Mutating a helical minibinder against LptE

A phenylalanine on a strand of LptE, the LPS-assembly lipoprotein of Pseudomonadota, marked the site studied here. It belonged to an aromatic patch bordered by loops and by a helix bearing charged side chains. The binder was a helical miniprotein of 85 residues. All structures and effects on binding were computational judgments about a modelled interface, not measurements.

Target sequence: MRRSTRSLVIVTALALGACGFHLRGDVALAPGLQRVHVSSSDTGSPLKSNIEDALRRGGATIEVNPGEGVGEVKMTGVGVTTQVASVGGNARVNEFSMVYHVDLEVSDGAGKALLEKQPIEQHRNFTFDQTQAIGTGSVQDQIRREMERDMTAAIMRRIDAIQRRLAH

Starting binder sequence: SVREIFRELKRLANEVSALQREAKKASGEEAKRIKAEIKRLLAQILKLITKAIVIMGSMSSKELKEVRKEEQEVARMLKEVFANQ

Co-folded model of the target and the binder:
């Protein structure tokens, strides 16, 4: 009885230690994403650093390089386009659509897919009124910044859902 | 390029401004002819503005910063042109 009781307590303590290791901070329950490498096909946008910062605030360690035991957050097809959305009857007022596109893919440190590649898009419309004759570069830049914040949130919602799924 | 569009917009804005001044001095059929030409040039300006908006929408924040002064100059000239209509 004493030898069996000691062996059970030791095994129980090791199990509790392992579980407790994963309960710290906001990123307590997803061992496949505790260490992550982030990549983006567009190095000219702040998206990569925004996602890294968000993951860091959530308790993840950001690795400079991919490798064994390092999860991967991969963003491809990254870009913003602007198109005419509608034209008024006399072509005086135009509506434009800006679309921010990212293909998101997430894997764990063993290379297992946690999220298969899926498109994420942010959409904004704005109008140009000829009677106002305004500079649109600053308006488009502001809209781009808003879409970048929304894209960061959308990507993080998917990563958080993965982490919640893995905790159960 | 968007810089080429800005150069053409400046040229057209200057031409319209000159015609607007001439239209104020004219009367009768001459004034009607000048105002019709202004209308034609304004249609060209609006098409170029649309093209510039599409191109600028695909530019990065860094690229937009590089052309911001020229964009602001064009916007000022166009605001004056439209205000005189």
């Amino acid at each position: 009885m004493r030898r069996s009781t000691r062996s059970l307590v030791i095994v129980t303590a090791l199990a509790l230690g392992a579980c407790g290791f994963h309960l710290r901070g906001d990123v307590a329950l997803a061992p496949g994403l505790q260490r992550v490498h982030v990549s983006s096909s567009d190095t000219g946008s702040p998206l990569k650093s925004n996602i890294e910062d968000a993951l860091r605030r959530g308790g993840a360690t950001i690795e400079v390089n991919p490798g064994e035991g390092v999860g991967e957050v991969k963003m491809t097809g990254v870009g913003v386009t602007t198109q005419v959305a509608s034209v008024g009857g006399n072509a005086r007022v135009n509506e434009f659509s800006m679309v921010y596109h990212v293909d998101l893919e997430v894997s764990d440190g063993a290379g297992k897919a946690l999220l298969e590649k899926q498109p994420i898009e942010q959409h904004r419309n704005f109008t140009f009124d000829q009677t106002q004759a305004i500079g649109t570069g600053s308006v488009q830049d502001q809209i781009r910044r808003e879409m970048e914040r929304d894209m960061t949130a959308a990507i993080m919602r998917r990563i958080d859902a993965i982490q919640r799924r893995l905790a159960h | 390029s968007v810089r080429e569009i800005f150069r053409e917009l400046k040229r057209l804005a200057n031409e319209v401004s000159a015609l607007q001044r001439e239209a104020k001095k004219a009367s009768g059929e001459e004034a009607k002819r000048i105002k019709a030409e202004i209308k034609r040039l304004l249609a060209q300006i609006l098409k170029l503005i649309t093209k510039a908006i599409v191109i600028m929408g695909s530019m990065s924040s860094k690229e937009l910063k590089e052309v911001r002064k020229e964009e602001q100059e064009v916007a000022r000239m166009l605001k004056e042109v439209f205000a005189n209509q």

In the starting model, the binder's second helix laid I49, T50 and I53 against the patch formed by target F96, F126 and F128. The end of that helix and the following loop met target R144, while the third helix ran past target D141 and the stretch from A133 to G137. Each variant was compared with the parent, meaning the best design up to that point.

1. The predicted effect of E71→Q on binding was neutral. In the third helix, the glutamate had rested against target G135 and hydrogen-bonded to the backbone of T136 and G137. The uncharged glutamine lay against target I134 instead. New contacts elsewhere, including hydrogen bonds from binder M56 to target R144 and from binder S58 to target T82, may have offset the loss. The parent kept E71.

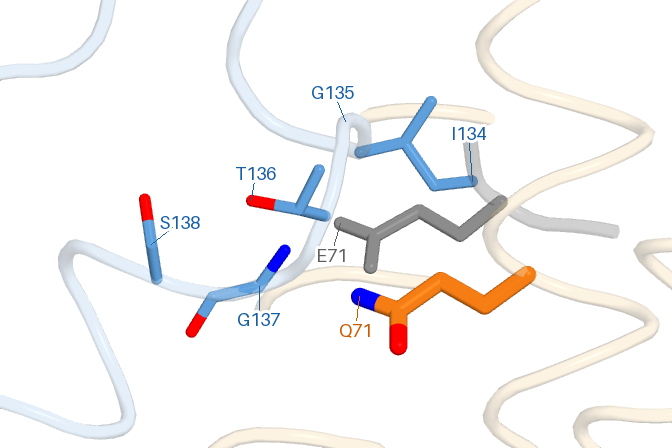
The E71→Q mutation, with the old side chain in gray, the new one in orange and target residues I134 to S138 in blue. The close-ups each come from a single predicted structure, whose polar contacts are dashed; the text goes by what most predictions agree on, which may be fewer bonds.

2. Given G57→K and A75→L, the binder was expected to bind the target worse. G57, near the end of the second helix, had made backbone hydrogen bonds to target T82 and R144, whereas A75 in the third helix had only grazed target A133 to G135. The variant could not be placed reliably, so its contacts were unknown. Either larger side chain might have crowded the interface, and both mutations were dropped.

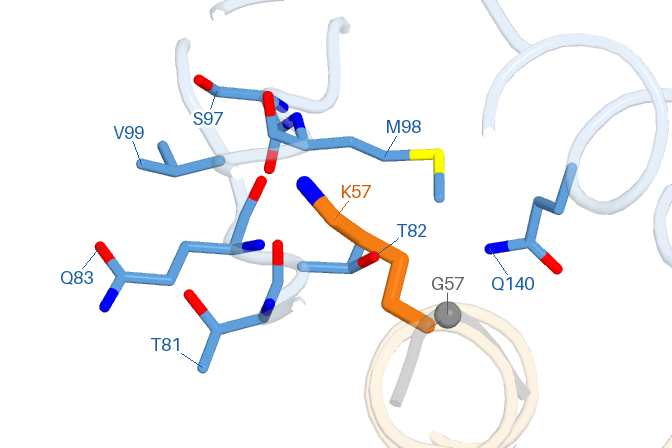
G57→K, with the variant laid onto the parent's pose near target T82, M98 and Q140.

3. G57→E with S58→I: a far worse binder, by prediction. Binder S58 had sat lightly against target V80 to T82 and R144, next to the hydrogen-bonding glycine. No dependable binding arrangement emerged for the variant. Glutamate might seem a natural partner for target R144, but a salt bridge needs room and suitable geometry, which this position may not have offered. The two mutations shared the suspicion, and neither was kept.

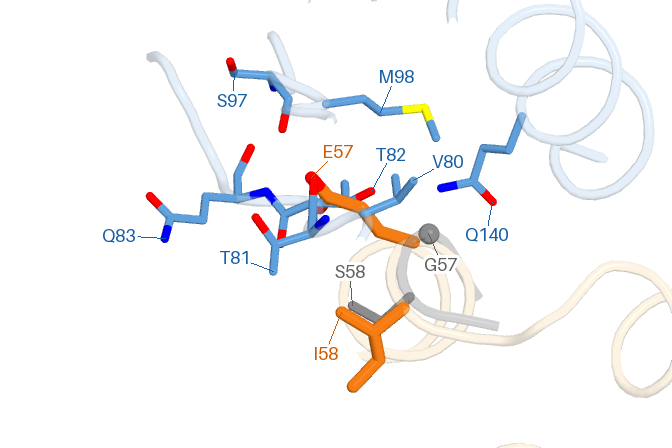
G57→E and S58→I, superimposed on the parent's pose beside target V80, T82, M98 and Q140.

4. After G57→V alone, the binder was predicted to bind more loosely. Its position on the target was again uncertain, but this time the loss could be assigned to residue 57. Since every variant with lysine, glutamate or valine there fared worse, the simplest inference was that having no side chain let the backbone approach target T82 and R144. The glycine stayed.

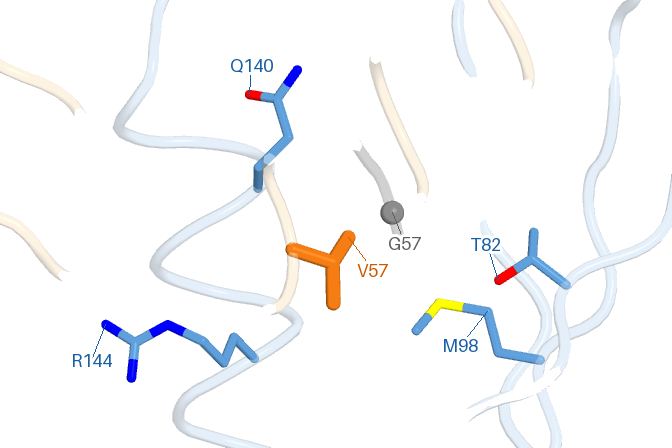
G57→V with target T82, M98, Q140 and R144.

5. The computed effect of I53→H on binding was negative. In the second helix, I53 had nestled against target F96, F126, F128 and T136, with its backbone hydrogen-bonded to Q140. The histidine variant gave no trustworthy complex. A flat, polar ring was probably a poor substitute for a branched hydrocarbon on this greasy surface, and the parent was unchanged.

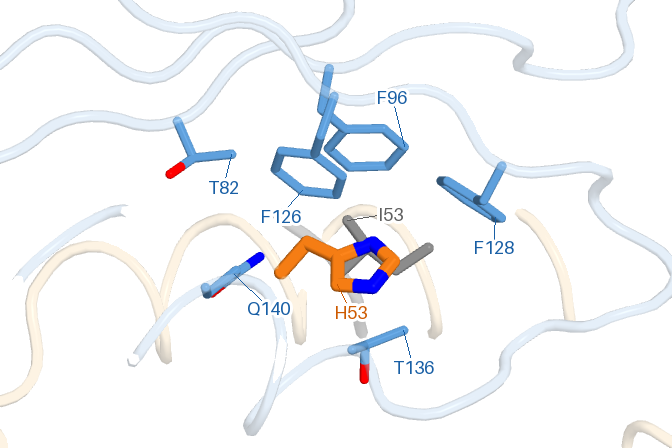
I53→H with target F96, F126, F128, T136 and Q140.

6. With I53→K, the binder was expected to bind the target far worse. Nothing reliable could be said about the lysine's contacts. If it took the isoleucine's place among the target phenylalanines, its charge would have to shed water without an evident acidic partner, a plausible reason for the larger loss. The mutation was discarded.

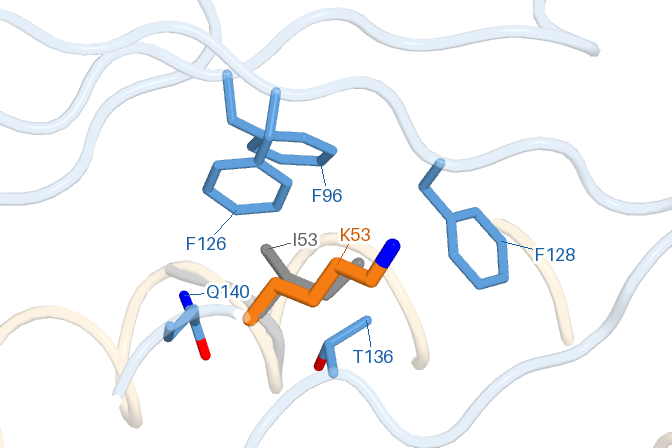
I53→K, overlaid on the parent's pose with target F96, F126, F128, T136 and Q140.

7. I53→Y: a worse binder in the prediction. Tyrosine can stack with phenylalanines such as target F96, F126 and F128, yet this variant found no well-defined placement. Together with histidine and lysine, it suggested that the site suited a compact aliphatic side chain better than a bulky or polar one. I53 was retained.

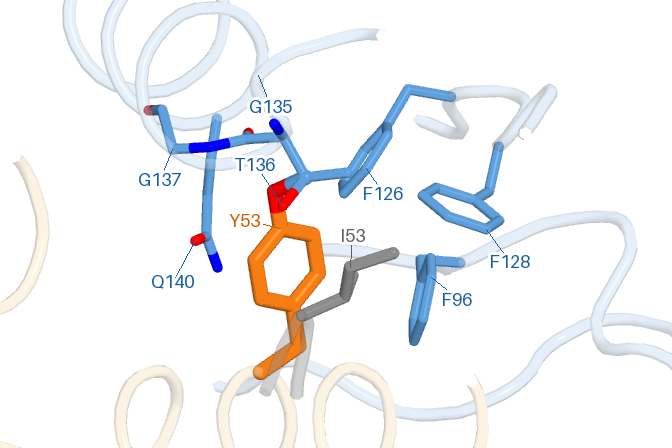
I53→Y with target F96, F126, F128 and G135 to G137.

8. After M59→F and L64→M, the binder was predicted to bind about as before. Loop residue 59 lost its backbone hydrogen bond to target R144 and merely brushed that residue. In the third helix, L64 had leaned on target D141, while methionine made only glancing contact with G137, D141 and R144. Binder L46 also shifted from target Q130 to F128. The contacts did not explain why this loosening had no clear cost, and neither mutation was adopted.

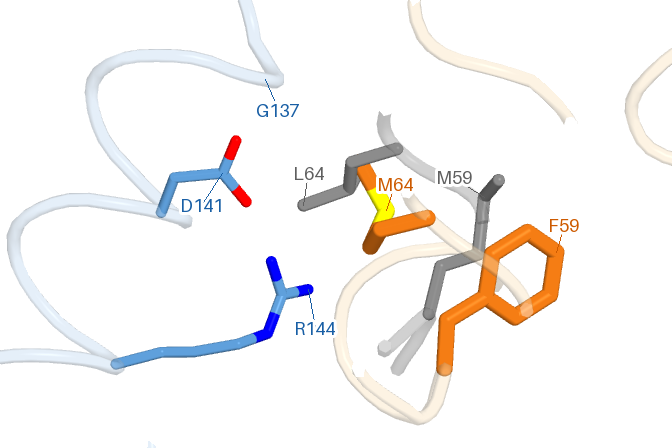
M59→F and L64→M with target G137, D141 and R144.

9. The modelled effect of L46→S on binding was positive. In the second helix, leucine had pressed against target Q130, and serine formed a hydrogen bond with it instead. Binder F82 also gained packing against target Q130 and T131. A small hydroxyl side chain probably matched the polar glutamine better, and may have made room for the third helix to approach the loop. This variant became the parent.

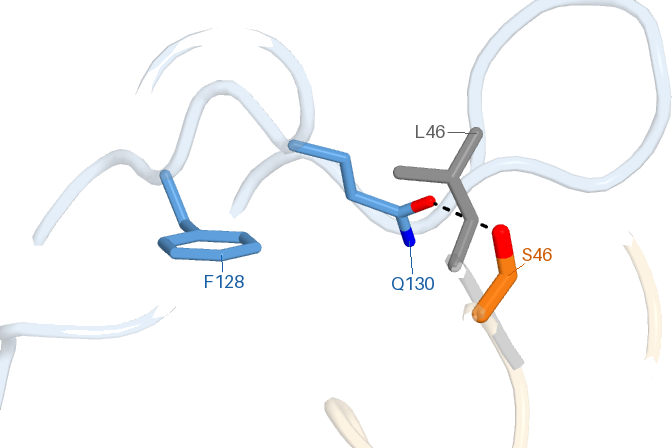
L46→S with target F128 and Q130.

10. Given I49→V and A52→G, the binder was expected to bind much as its parent did. Both positions lay in the second helix. Valine, although a carbon smaller, preserved the isoleucine's contact with target F128, and residue 52 had no consistent contact as either alanine or glycine. The hydrophobic packing thus appeared intact, but with no gain the parent kept I49 and A52.

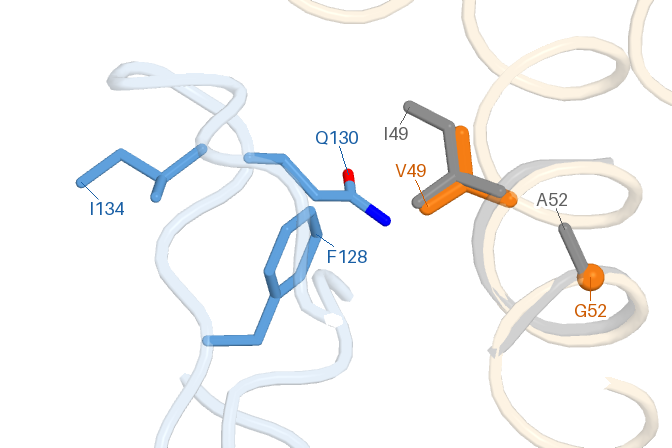
I49→V and A52→G with target F128, Q130 and I134.

11. M56→Q: a far better binder, as computed. The methionine, in the second helix, had only skimmed target T136, G137 and Q140. Glutamine has a similar reach but ends in an amide, and it hydrogen-bonded to target T136. The binder also gained a backbone hydrogen bond from G57 to target Q140, along with packing of I49 against target Q130 and of L64 against target G137. A directed polar contact seemed to have seated the surrounding interface more closely. Q56 joined S46 in the parent.

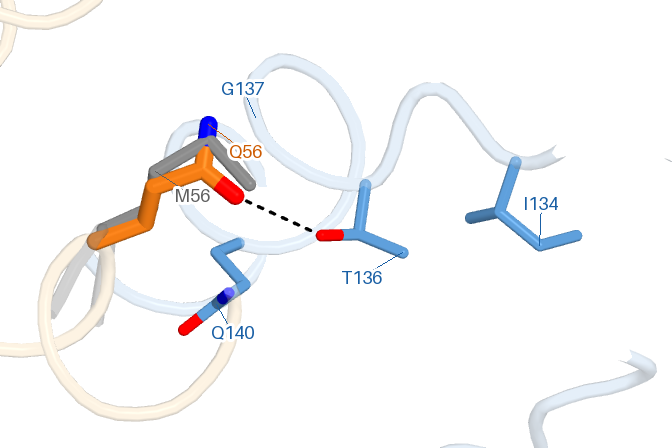
M56→Q with target I134, T136, G137 and Q140.

12. After T50→Q, the binder was predicted to bind far more loosely. The threonine, in the second helix, had fitted against target V93 and F96, but glutamine made only slight contact with V84 and F96. Binder I49 lost its contact with target Q130, although I53 gained one with target F126. Threonine's short, branched shape and methyl group probably suited these nonpolar strand residues better than a long, flexible amide. T50 was kept.

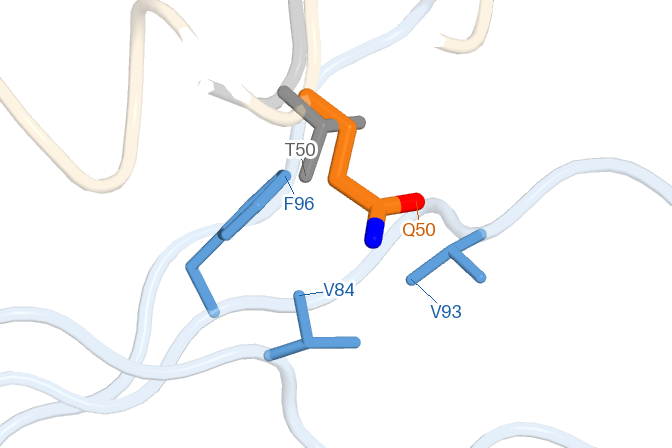
T50→Q with target V84, V93 and F96.

13. The predicted effect of S46→N on binding was positive. Asparagine gave up the serine's hydrogen bond to target Q130, bonded to the backbone of N90 and lay against A91 and R92. Binder K39 and A43 also engaged target N90, while binder I49 and F82 lost contact with target Q130 and T131, respectively. Recruiting this other loop apparently outweighed the losses. Both small polar residues had improved on leucine, and the longer one, N46, passed into the parent.

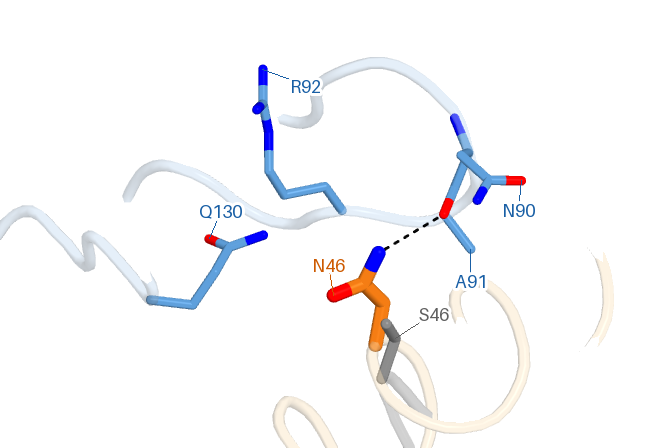
S46→N with target N90, A91, R92 and Q130.

14. With I53→V and R68→E, the binder was expected to bind the target better. Valine kept the contacts with target F96 and T136 and the backbone hydrogen bond to Q140, but no longer packed against F126 or F128. In the third helix, R68 had touched target S138, whereas glutamate had no lasting contact. These losses did not explain the improvement. An easier fit at 53 or the charge reversal at 68 might have helped, but neither was tested alone. Both were carried forward.

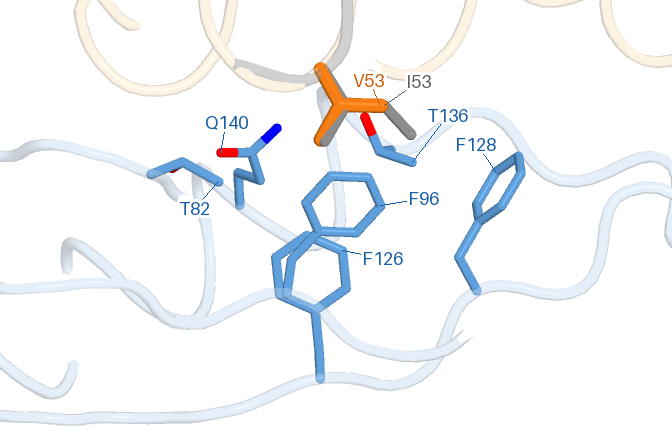
I53→V with target F96, F126, F128, T136 and Q140.

15. V54→Y: a worse binder, according to the model. The valine, in the second helix, had scarcely reached target T82, while tyrosine spread across T82, Q83 and V84. The added contact did not account for the decline, though the large ring may have disturbed how the helix sat against the strand. The parent retained V54.

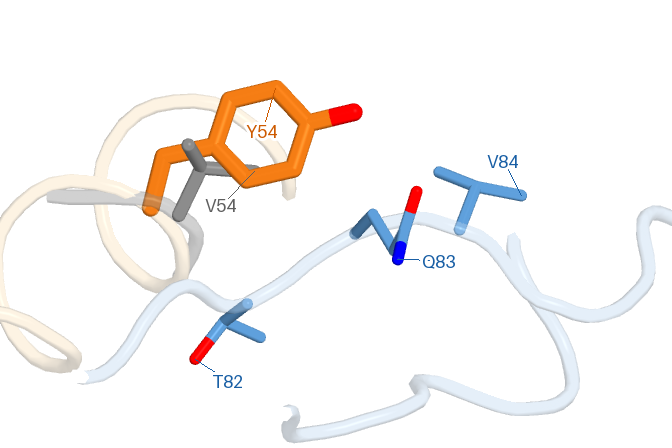
V54→Y with target T82, Q83 and V84.

16. After F82→A, the binder was predicted to bind more loosely. The phenylalanine, near the end of the third helix, had rested on target Q130, and alanine only grazed T131. Binder I49 regained contact with target Q130, but binder K39 and A43 lost their hold on target N90. The ring may therefore have helped to orient the whole binder as well as supplying local packing. F82 remained.

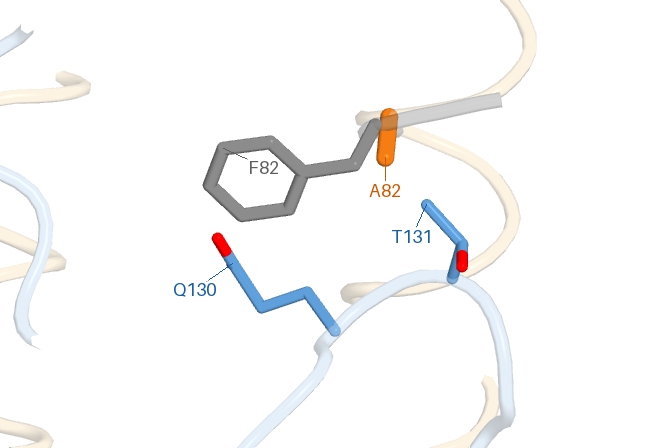
F82→A with target Q130 and T131.

The best design was variant 14, which differed from the start by L46→N, I53→V, M56→Q and R68→E. It was predicted to bind far better than the starting binder, and its interface was modelled with confidence.

Final binder sequence: SVREIFRELKRLANEVSALQREAKKASGEEAKRIKAEIKRLLAQINKLITKAVVIQGSMSSKELKEVEKEEQEVARMLKEVFANQ

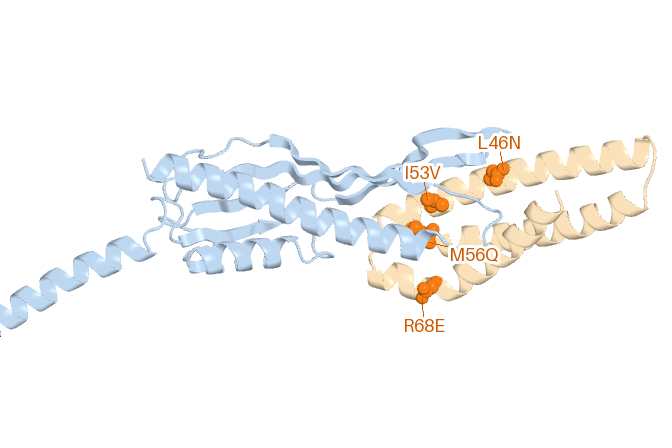
The whole final complex, with the target in pale blue, the binder in pale orange and the side chains that differ from the start as orange spheres.

The predictions favored a binder that met the target's nonpolar patch with compact, branched side chains: isoleucine or valine at 49 against target F128, threonine at 50 against target V93, and valine or isoleucine at 53 against target F96 and T136. Valine at 53 was favored in combination with glutamate at 68. On either side of this core they favored amides able to form hydrogen bonds, above all glutamine at 56 for target T136, and also asparagine at 46 for the backbone of target N90. They preferred glycine at 57, whose backbone bonded to target Q140 and R144, and phenylalanine over alanine at 82, against target Q130. Binder M59, L64 and E71 also lay in the interface but tolerated the replacements tried. The changes to avoid were a side chain at 57, a charged or aromatic residue at 53, a long polar one at 50, a bulky ring at 54 and removal of the ring at 82.